Reshaping a minibinder against a bacterial thioredoxin

The starting design is a helical minibinder of 63 residues that rests its first and third helices against a thiol-disulfide isomerase/thioredoxin from Pseudomonadota. All structures and binding effects here are computed, not measured, and may be mistaken.

The target sequence is: MAAAWRGGPLPALHLATLDGGRVHLPHDFSGRPLLVNVWASWCPPCIEEMPELDRFAREQGTEGVQVLGLALDEPDAVRAFLERVPVRYPLAIDAPGPADAGVRLGNPRGMLPYSVLVSADGRLLKQKIGPFEPGEIDRWAGP

The starting binder is: NPEPLSRAELDAALQLLYDIVERELSEAELDALRAAVKSPRMPPEYRASFERQMRYNGIDPDR

Predicted complex (target, then binder):
Amino acid sequence: MAAAWRGGPLPALHLATLDGGRVHLPHDFSGRPLLVNVWASWCPPCIEEMPELDRFAREQGTEGVQVLGLALDEPDAVRAFLERVPVRYPLAIDAPGPADAGVRLGNPRGMLPYSVLVSADGRLLKQKIGPFEPGEIDRWAGP
Amino acid sequence: NPEPLSRAELDAALQLLYDIVERELSEAELDALRAAVKSPRMPPEYRASFERQMRYNGIDPDR
Repeated sequence: MAAAWRGGPLPALHLATLDGGRVHLPHDFSGRPLLVNVWASWCPPCIEEMPELDRFAREQGTEGVQVLGLALDEPDAVRAFLERVPVRYPLAIDAPGPADAGVRLGNPRGMLPYSVLVSADGRLLKQKIGPFEPGEIDRWAGP
Repeated sequence: NPEPLSRAELDAALQLLYDIVERELSEAELDALRAAVKSPRMPPEYRASFERQMRYNGIDPDR
């Protein structure tokens, strides 16, 4: 199971959602660029940037960059957190570990937050370790 | 009680942490990171996050 690398195709990831469903990366997001934000409820910089991610996702609408939050965490911890800090973009969940979805997306060091930009055809375009500053997402994920 | 770390101080510590991904930190940089993490001024949730990520990367925060 090779990890993603810049310019290469994303590996197929099958991830649980909070409502008992699944998402399939990159397949379910084909046709538009995708920002995947890897986070955890114990990660203060992750939490602090979530309102900015939510703003960005809302401003993209139905034709812009898609946003997916990927929690490396326990489902109950994520549910409890979202009661305090709701976001409107979709969320997937994976258990943290040496082969978790963050590692497969190109983050073997496990530093959070971690974001990737994925092309409409499923290729890894950009990687970022650390939180976005206000307004930075628009420049980073834009053309 | 001492005042919490300033935003600038916290951001500097975070930058050192994230720099681990791309390079070896110098001994002085590791000392500065450890000192920030051990500081009683570091918010507890940030301290726990720093310690977790440092240990995952083979850096002992208590040294």

On the binder's first helix, Leu17, Tyr18, Ile20 and Val21 gather around the target's Met111, while Arg7 forms a salt bridge with the target's Glu48. The third helix runs from the target's Pro44 and Pro45, past Trp42, to the loop spanning Arg109 to Leu112. Each round makes one change to the running best and is judged against it.

Round 1 changes asparagine 1 to glutamine, and the predicted effect is neutral. Neither amide keeps a lasting contact with the target from this loop at the start of the binder, so the starting design remains the running best.

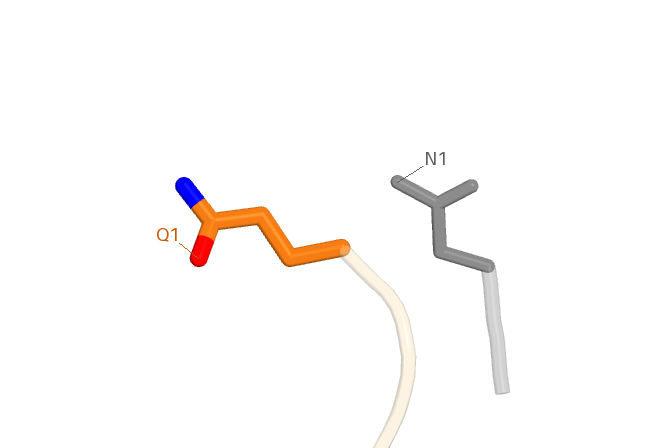
Asparagine 1 to glutamine, with the old binder overlaid on the new pose, the old side chain gray and the new one orange; target residues, blue in close-ups, are too distant to appear. Throughout, dashed lines are the polar contacts of just the one model drawn; the description keeps to bonds found in a majority of the models.

Round 2 turns arginine 52 to lysine on the third helix, and the modelled interaction holds steady. Both long, positively charged side chains lie against the target's Trp42, and they seem to serve equally well there. Arg52 stays.

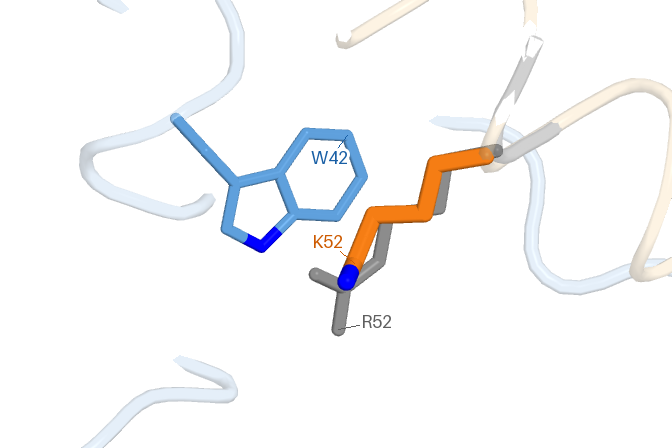
Arginine 52 to lysine, beside the target's Trp42.

In round 3, tyrosine 56 to arginine makes the modelled interaction stronger. The tyrosine, late in the third helix, leans on the target's Arg109 and Gly110. Arginine keeps the Gly110 contact, hydrogen bonds to the backbone of Gly97 and forms a salt bridge with Asp100. A positive charge is a reasonable match for this acidic spot, though the new contacts alone do not establish the cause of the gain. The Arg56 design becomes the running best.

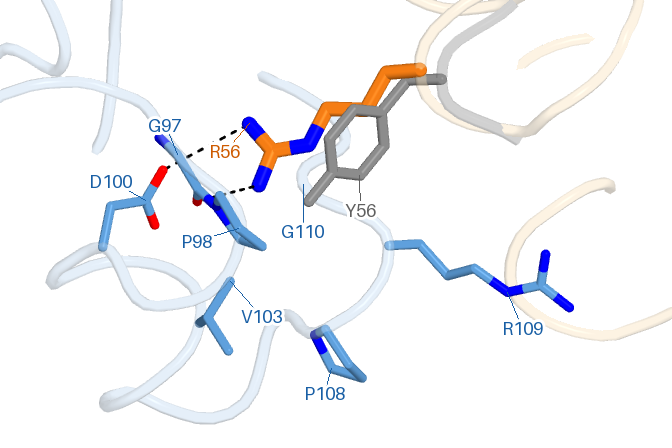
Tyrosine 56 to arginine, with target residues including Gly97, Asp100, Arg109 and Gly110.

Round 4 takes glutamate 45 to serine, which performs about the same in silico. Glutamate rests on the target's Pro44 from the third helix, whereas the shorter serine only grazes Pro44 and Trp42. That packing appears to matter little, and the change is not kept.

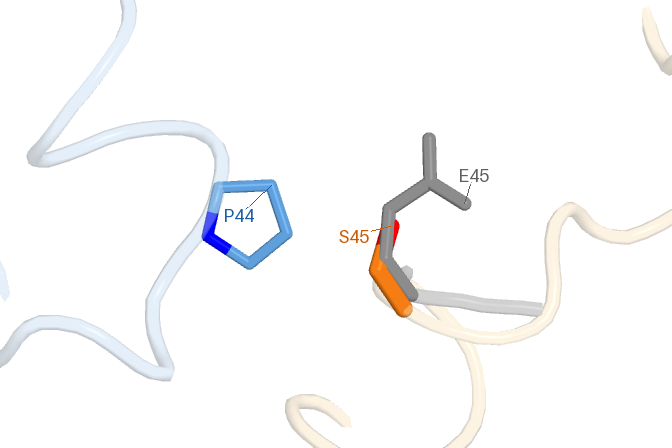
Glutamate 45 to serine, near the target's Pro44.

Round 5 changes asparagine 57 to histidine, and the predicted effect is strongly negative. From the third helix, asparagine touches the target's Arg109 and hydrogen bonds to its backbone. The histidine variant cannot be placed reliably on the target, so its contacts are unknown. Perhaps the larger ring cannot reproduce the geometry of the small amide. Asn57 stays.

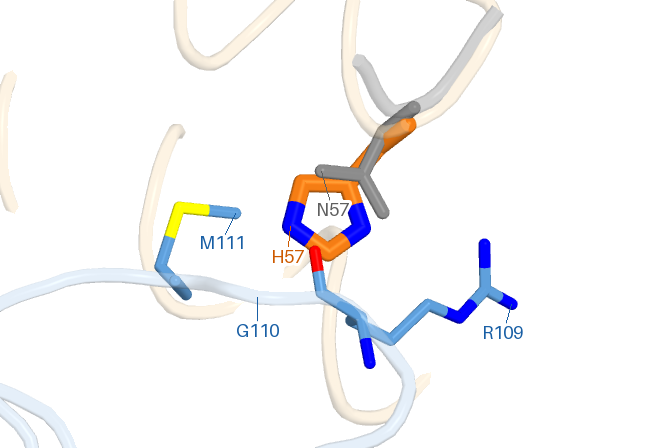
Asparagine 57 to histidine, overlaid on the earlier pose beside the target's Arg109, Gly110 and Met111.

Round 6 tries arginine 56 to asparagine, with no appreciable predicted effect. The links to the target's Gly97, Asp100 and Gly110 disappear, and asparagine finds no regular partner. Meanwhile the binder's Ile20 trades its packing on the target's Met111 for a backbone hydrogen bond to Arg109. The salt bridge therefore looks dispensable, and is unlikely to be the whole explanation for round 3. The running best keeps Arg56.

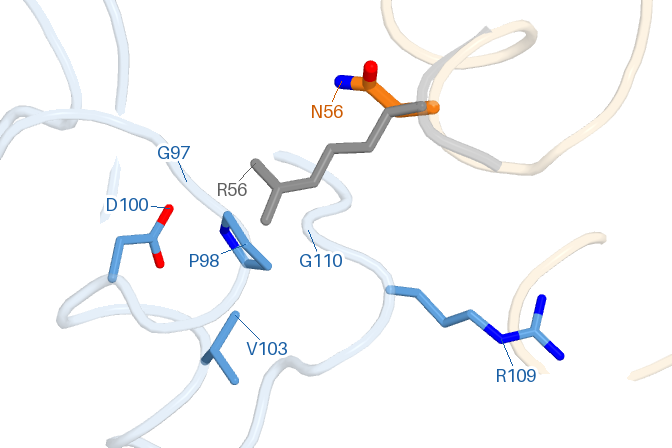
Arginine 56 to asparagine, near the target's Gly97, Asp100 and Gly110.

With leucine 14 to tryptophan in round 7, the modelled interaction gets much weaker. Either residue reaches the target's Pro45 from the first helix, but with tryptophan the binder's Val21 loses the target's Met111, and the binder's Tyr46 loses Pro45. The bulky ring may keep both helices from settling into place. Leu14 is retained.

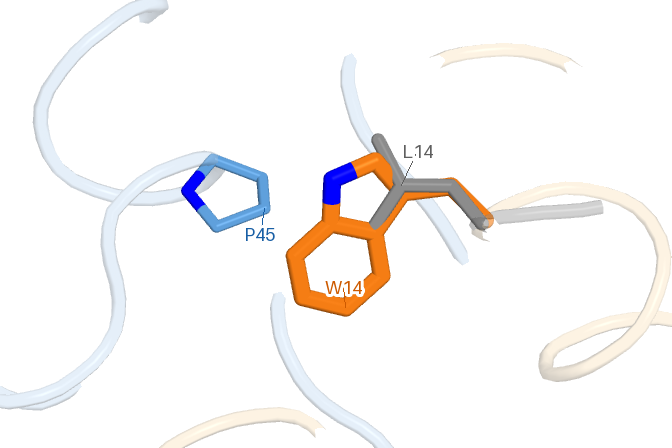
Leucine 14 to tryptophan, next to the target's Pro45.

Round 8 changes serine 49 to valine, which underperforms badly in silico. Serine, in the middle of the third helix, touches the target's Trp42 and Pro44, and valine adds Pro45. Elsewhere the binder's Tyr18 exchanges the target's Ile129 for Pro113, its Gln53 leaves Trp42, and its Ile20 and Arg56 pick up contacts with the target's Arg109. Valine branches right beside the backbone, a shape that helices tend to disfavor and that might disturb the fit despite the added contacts. The change is dropped.

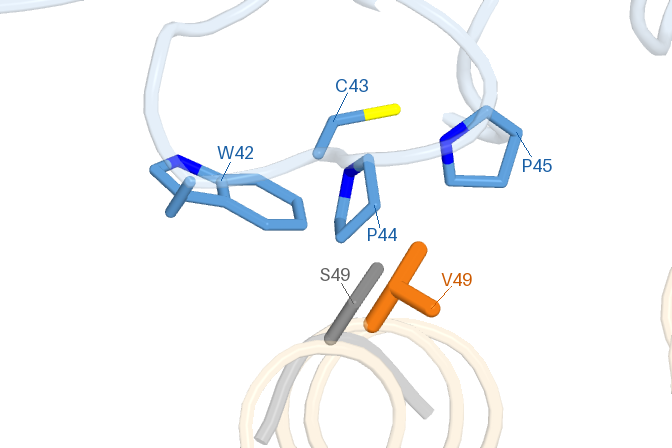
Serine 49 to valine, with the target's Trp42, Cys43, Pro44 and Pro45.

In round 9, glutamine 53 to leucine has a large negative predicted effect. This third-helix glutamine lies against the target's Trp42 and Met111 and hydrogen bonds to the backbone of Leu112. No dependable pose emerges for the variant. Leucine is similar in size but its side chain cannot hydrogen bond, which suggests that the polar tip matters. Gln53 stays.

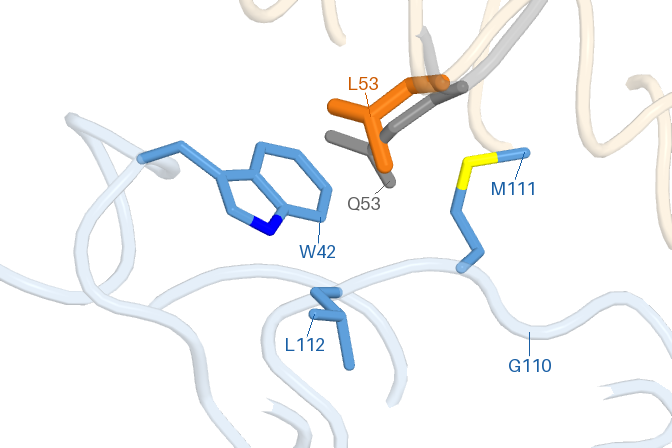
Glutamine 53 to leucine, overlaid on the earlier pose among the target's Trp42, Gly110, Met111 and Leu112.

Round 10 turns tyrosine 18 to methionine, and the modelled interaction becomes far weaker. From the first helix, tyrosine spreads across the target's Met111, Leu112, Ile129, Gly130 and Pro131 and hydrogen bonds to the Leu112 backbone. Methionine holds on to Met111, Ile129 and Gly130 only, although the binder's Leu14 now reaches Pro131. A flexible chain is probably a poor substitute for a broad ring with a hydroxyl, and Tyr18 is kept.

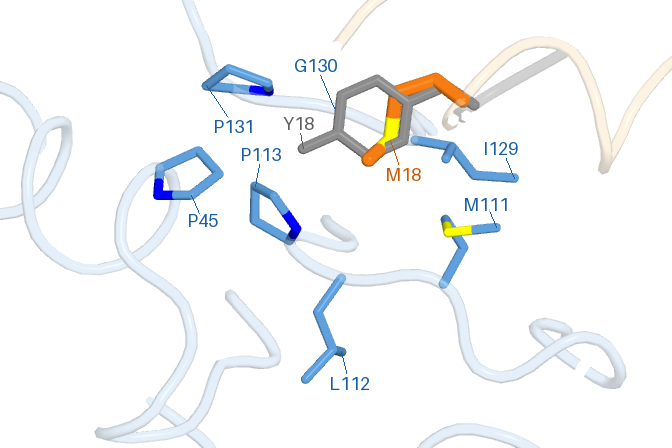
Tyrosine 18 to methionine, with target residues including Met111, Leu112, Ile129, Gly130 and Pro131.

Round 11 changes arginine 52 to tyrosine, and the variant underperforms in silico. Tyrosine still lies against the target's Trp42, so the contacts do not explain the loss. Since lysine is tolerated, the position may prefer a flexible, positive side chain beside that aromatic ring. Arg52 remains.

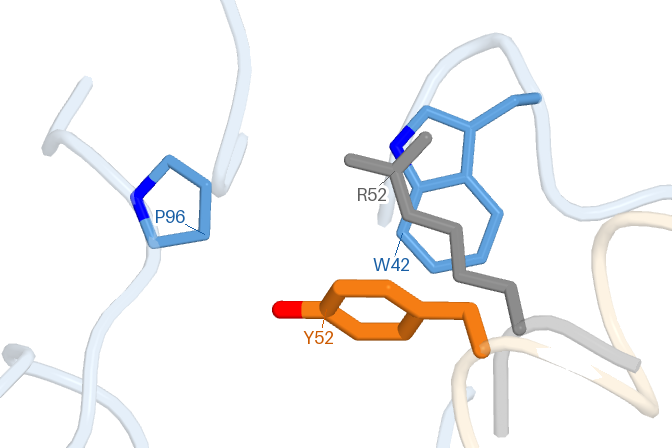
Arginine 52 to tyrosine, with the target's Trp42 and Pro96.

For tyrosine 46 to valine in round 12, the predicted effect is sharply negative. This third-helix tyrosine covers the target's Pro44, Pro45 and Glu48 and hydrogen bonds to the glutamate. The variant's placement is too uncertain to read, but valine has neither the reach nor the hydroxyl that those contacts would seem to need. The running best is unchanged.

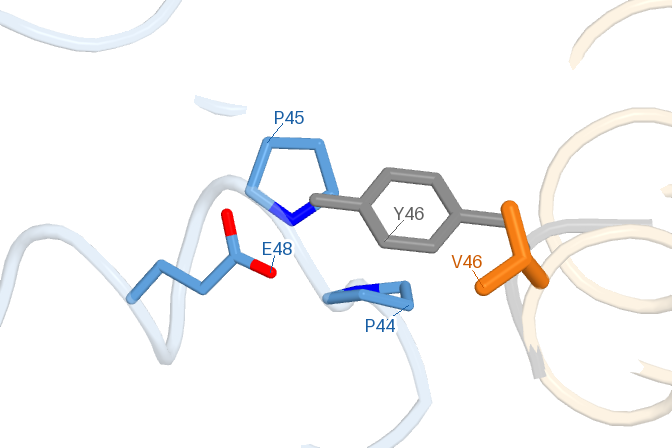
Tyrosine 46 to valine, overlaid on the earlier pose by the target's Pro44, Pro45 and Glu48.

Round 13 takes serine 49 to phenylalanine, which outperforms the running best in silico. Where serine meets only the target's Trp42 and Pro44, the ring also covers Cys43 and Pro45. The binder's Gln53 gives up Trp42 and gains a hydrogen bond to the target's Gly110 backbone, while the binder's Leu14 loses Pro45. Given the valine result, hydrophobicity alone is not enough, and a flat ring with some reach probably suits this tryptophan and proline surface. Phe49 joins Arg56 in the new running best.

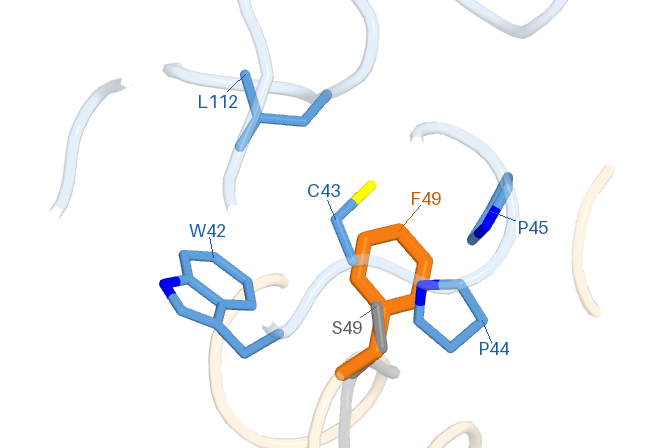
Serine 49 to phenylalanine, with the target's Trp42, Cys43, Pro44, Pro45 and Leu112.

In round 14, phenylalanine 49 to tyrosine leaves the modelled interaction about as strong. The ring covers the same stretch and adds a hydrogen bond to the target's Leu112 backbone, but the binder's Tyr18 loses both its bond and its packing there. The target's Met111 gains the binder's Tyr18 and loses its Ile20, and the binder's Gln53 returns to Trp42. These exchanges may simply cancel out. Phe49 stays.

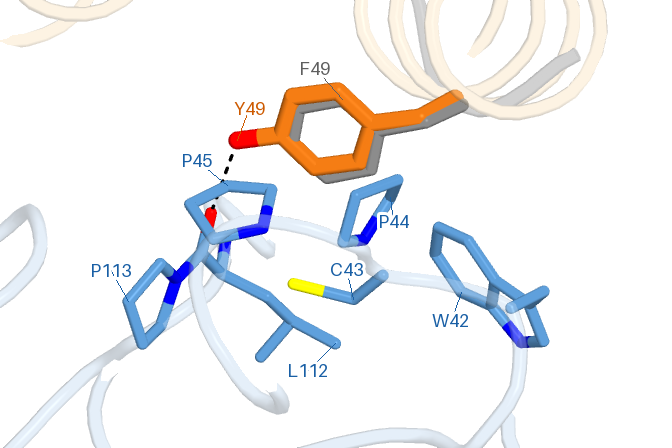
Phenylalanine 49 to tyrosine, with the target's Trp42 through Pro45, Leu112 and Pro113.

Round 15 changes arginine 56 to tryptophan, and the two designs come out roughly level in silico. Tryptophan rests on the target's Gly97, without arginine's hydrogen bond there, its salt bridge to Asp100 or its contact with Gly110. A charge again appears optional, and Arg56 is left in place.

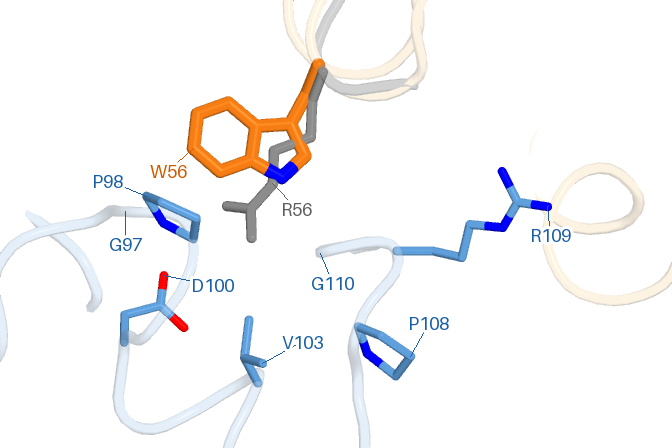
Arginine 56 to tryptophan, near the target's Gly97, Pro98, Asp100 and Gly110.

Round 16 turns tyrosine 46 to lysine, and the modelled interaction gets weaker. Lysine keeps the target's Pro44 but loses Pro45 and Glu48, forming no salt bridge despite its charge. The binder's Arg7 also loses its bridge to Glu48, and its Glu45 comes away from Pro44. Together with the valine result, this suggests that tyrosine helps organize this side of the interface. Tyr46 is retained.

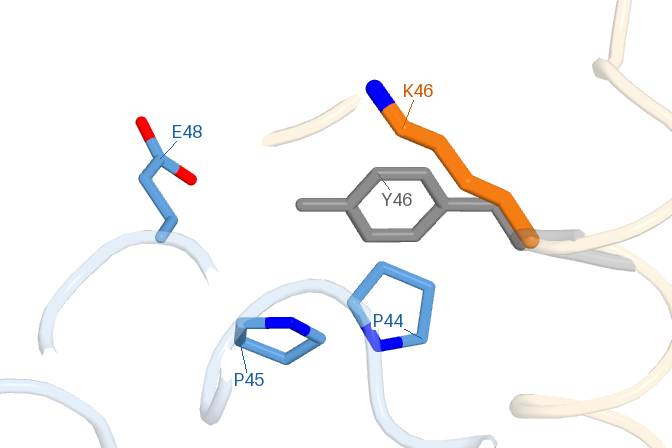
Tyrosine 46 to lysine, with the target's Pro44, Pro45 and Glu48.

Round 17 repeats arginine 56 to asparagine, now alongside Phe49, and the predicted effect is again neutral. Asparagine keeps none of arginine's contacts, while the binder's Tyr18 and Gln53 settle against the target's Met111 and Trp42, respectively. The running best stands.

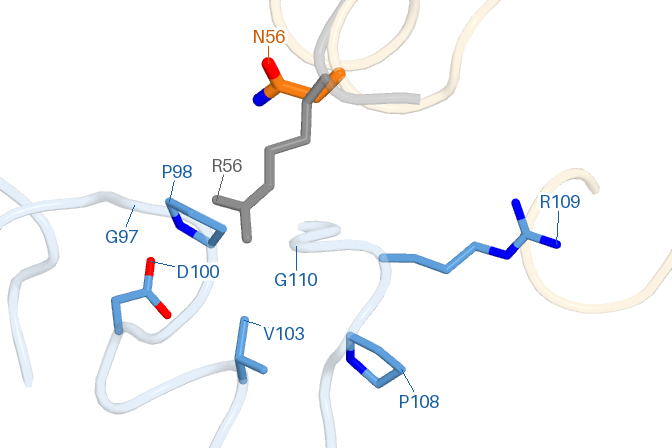
Arginine 56 to asparagine, with target residues including Gly97, Asp100, Pro108 and Gly110.

The best design overall carries tyrosine 56 to arginine and serine 49 to phenylalanine. It far outperforms the starting design in silico, and its interface is predicted with confidence.

Its sequence is: NPEPLSRAELDAALQLLYDIVERELSEAELDALRAAVKSPRMPPEYRAFFERQMRRNGIDPDR

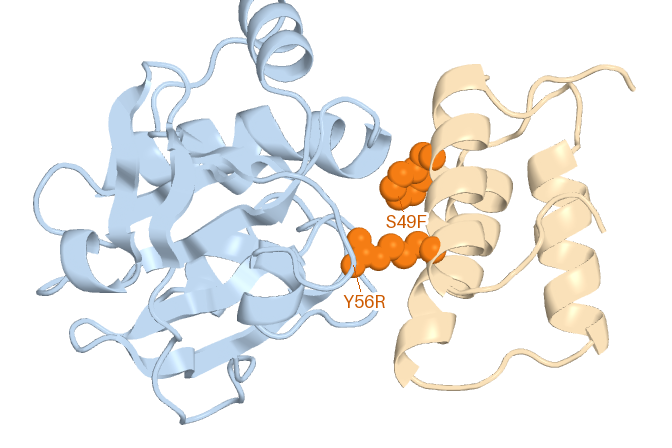
The whole final complex, with the target pale blue, the binder pale orange and the changed side chains, Phe49 and Arg56, as orange spheres.

Against this target, the predictions favor aromatic rings on the nonpolar patches and amides along the exposed loop backbone. Binder position 18 favors tyrosine, spanning the target's Ile129 to Pro131 and bonding to Leu112. Position 46 also favors tyrosine, covering the target's Pro44 and Pro45 and bonding to Glu48. Position 49 does best with phenylalanine or tyrosine over the target's Trp42 to Pro45. The binder's Gln53 and Asn57 supply hydrogen bonds to the target's backbone at Arg109, Gly110 and Leu112.

There is more freedom elsewhere in the binder. Position 52 accepts arginine or lysine, position 45 tolerates serine, and position 56 does about equally well with arginine, asparagine or tryptophan, for reasons the contacts leave unclear. The predictions argue against tryptophan at 14, valine at 49, tyrosine at 52 or 56, and giving up the tyrosines at 18 and 46 or the amides at 53 and 57. They also favor judging each change across the whole interface, because a new contact in one place can come with a loss in another.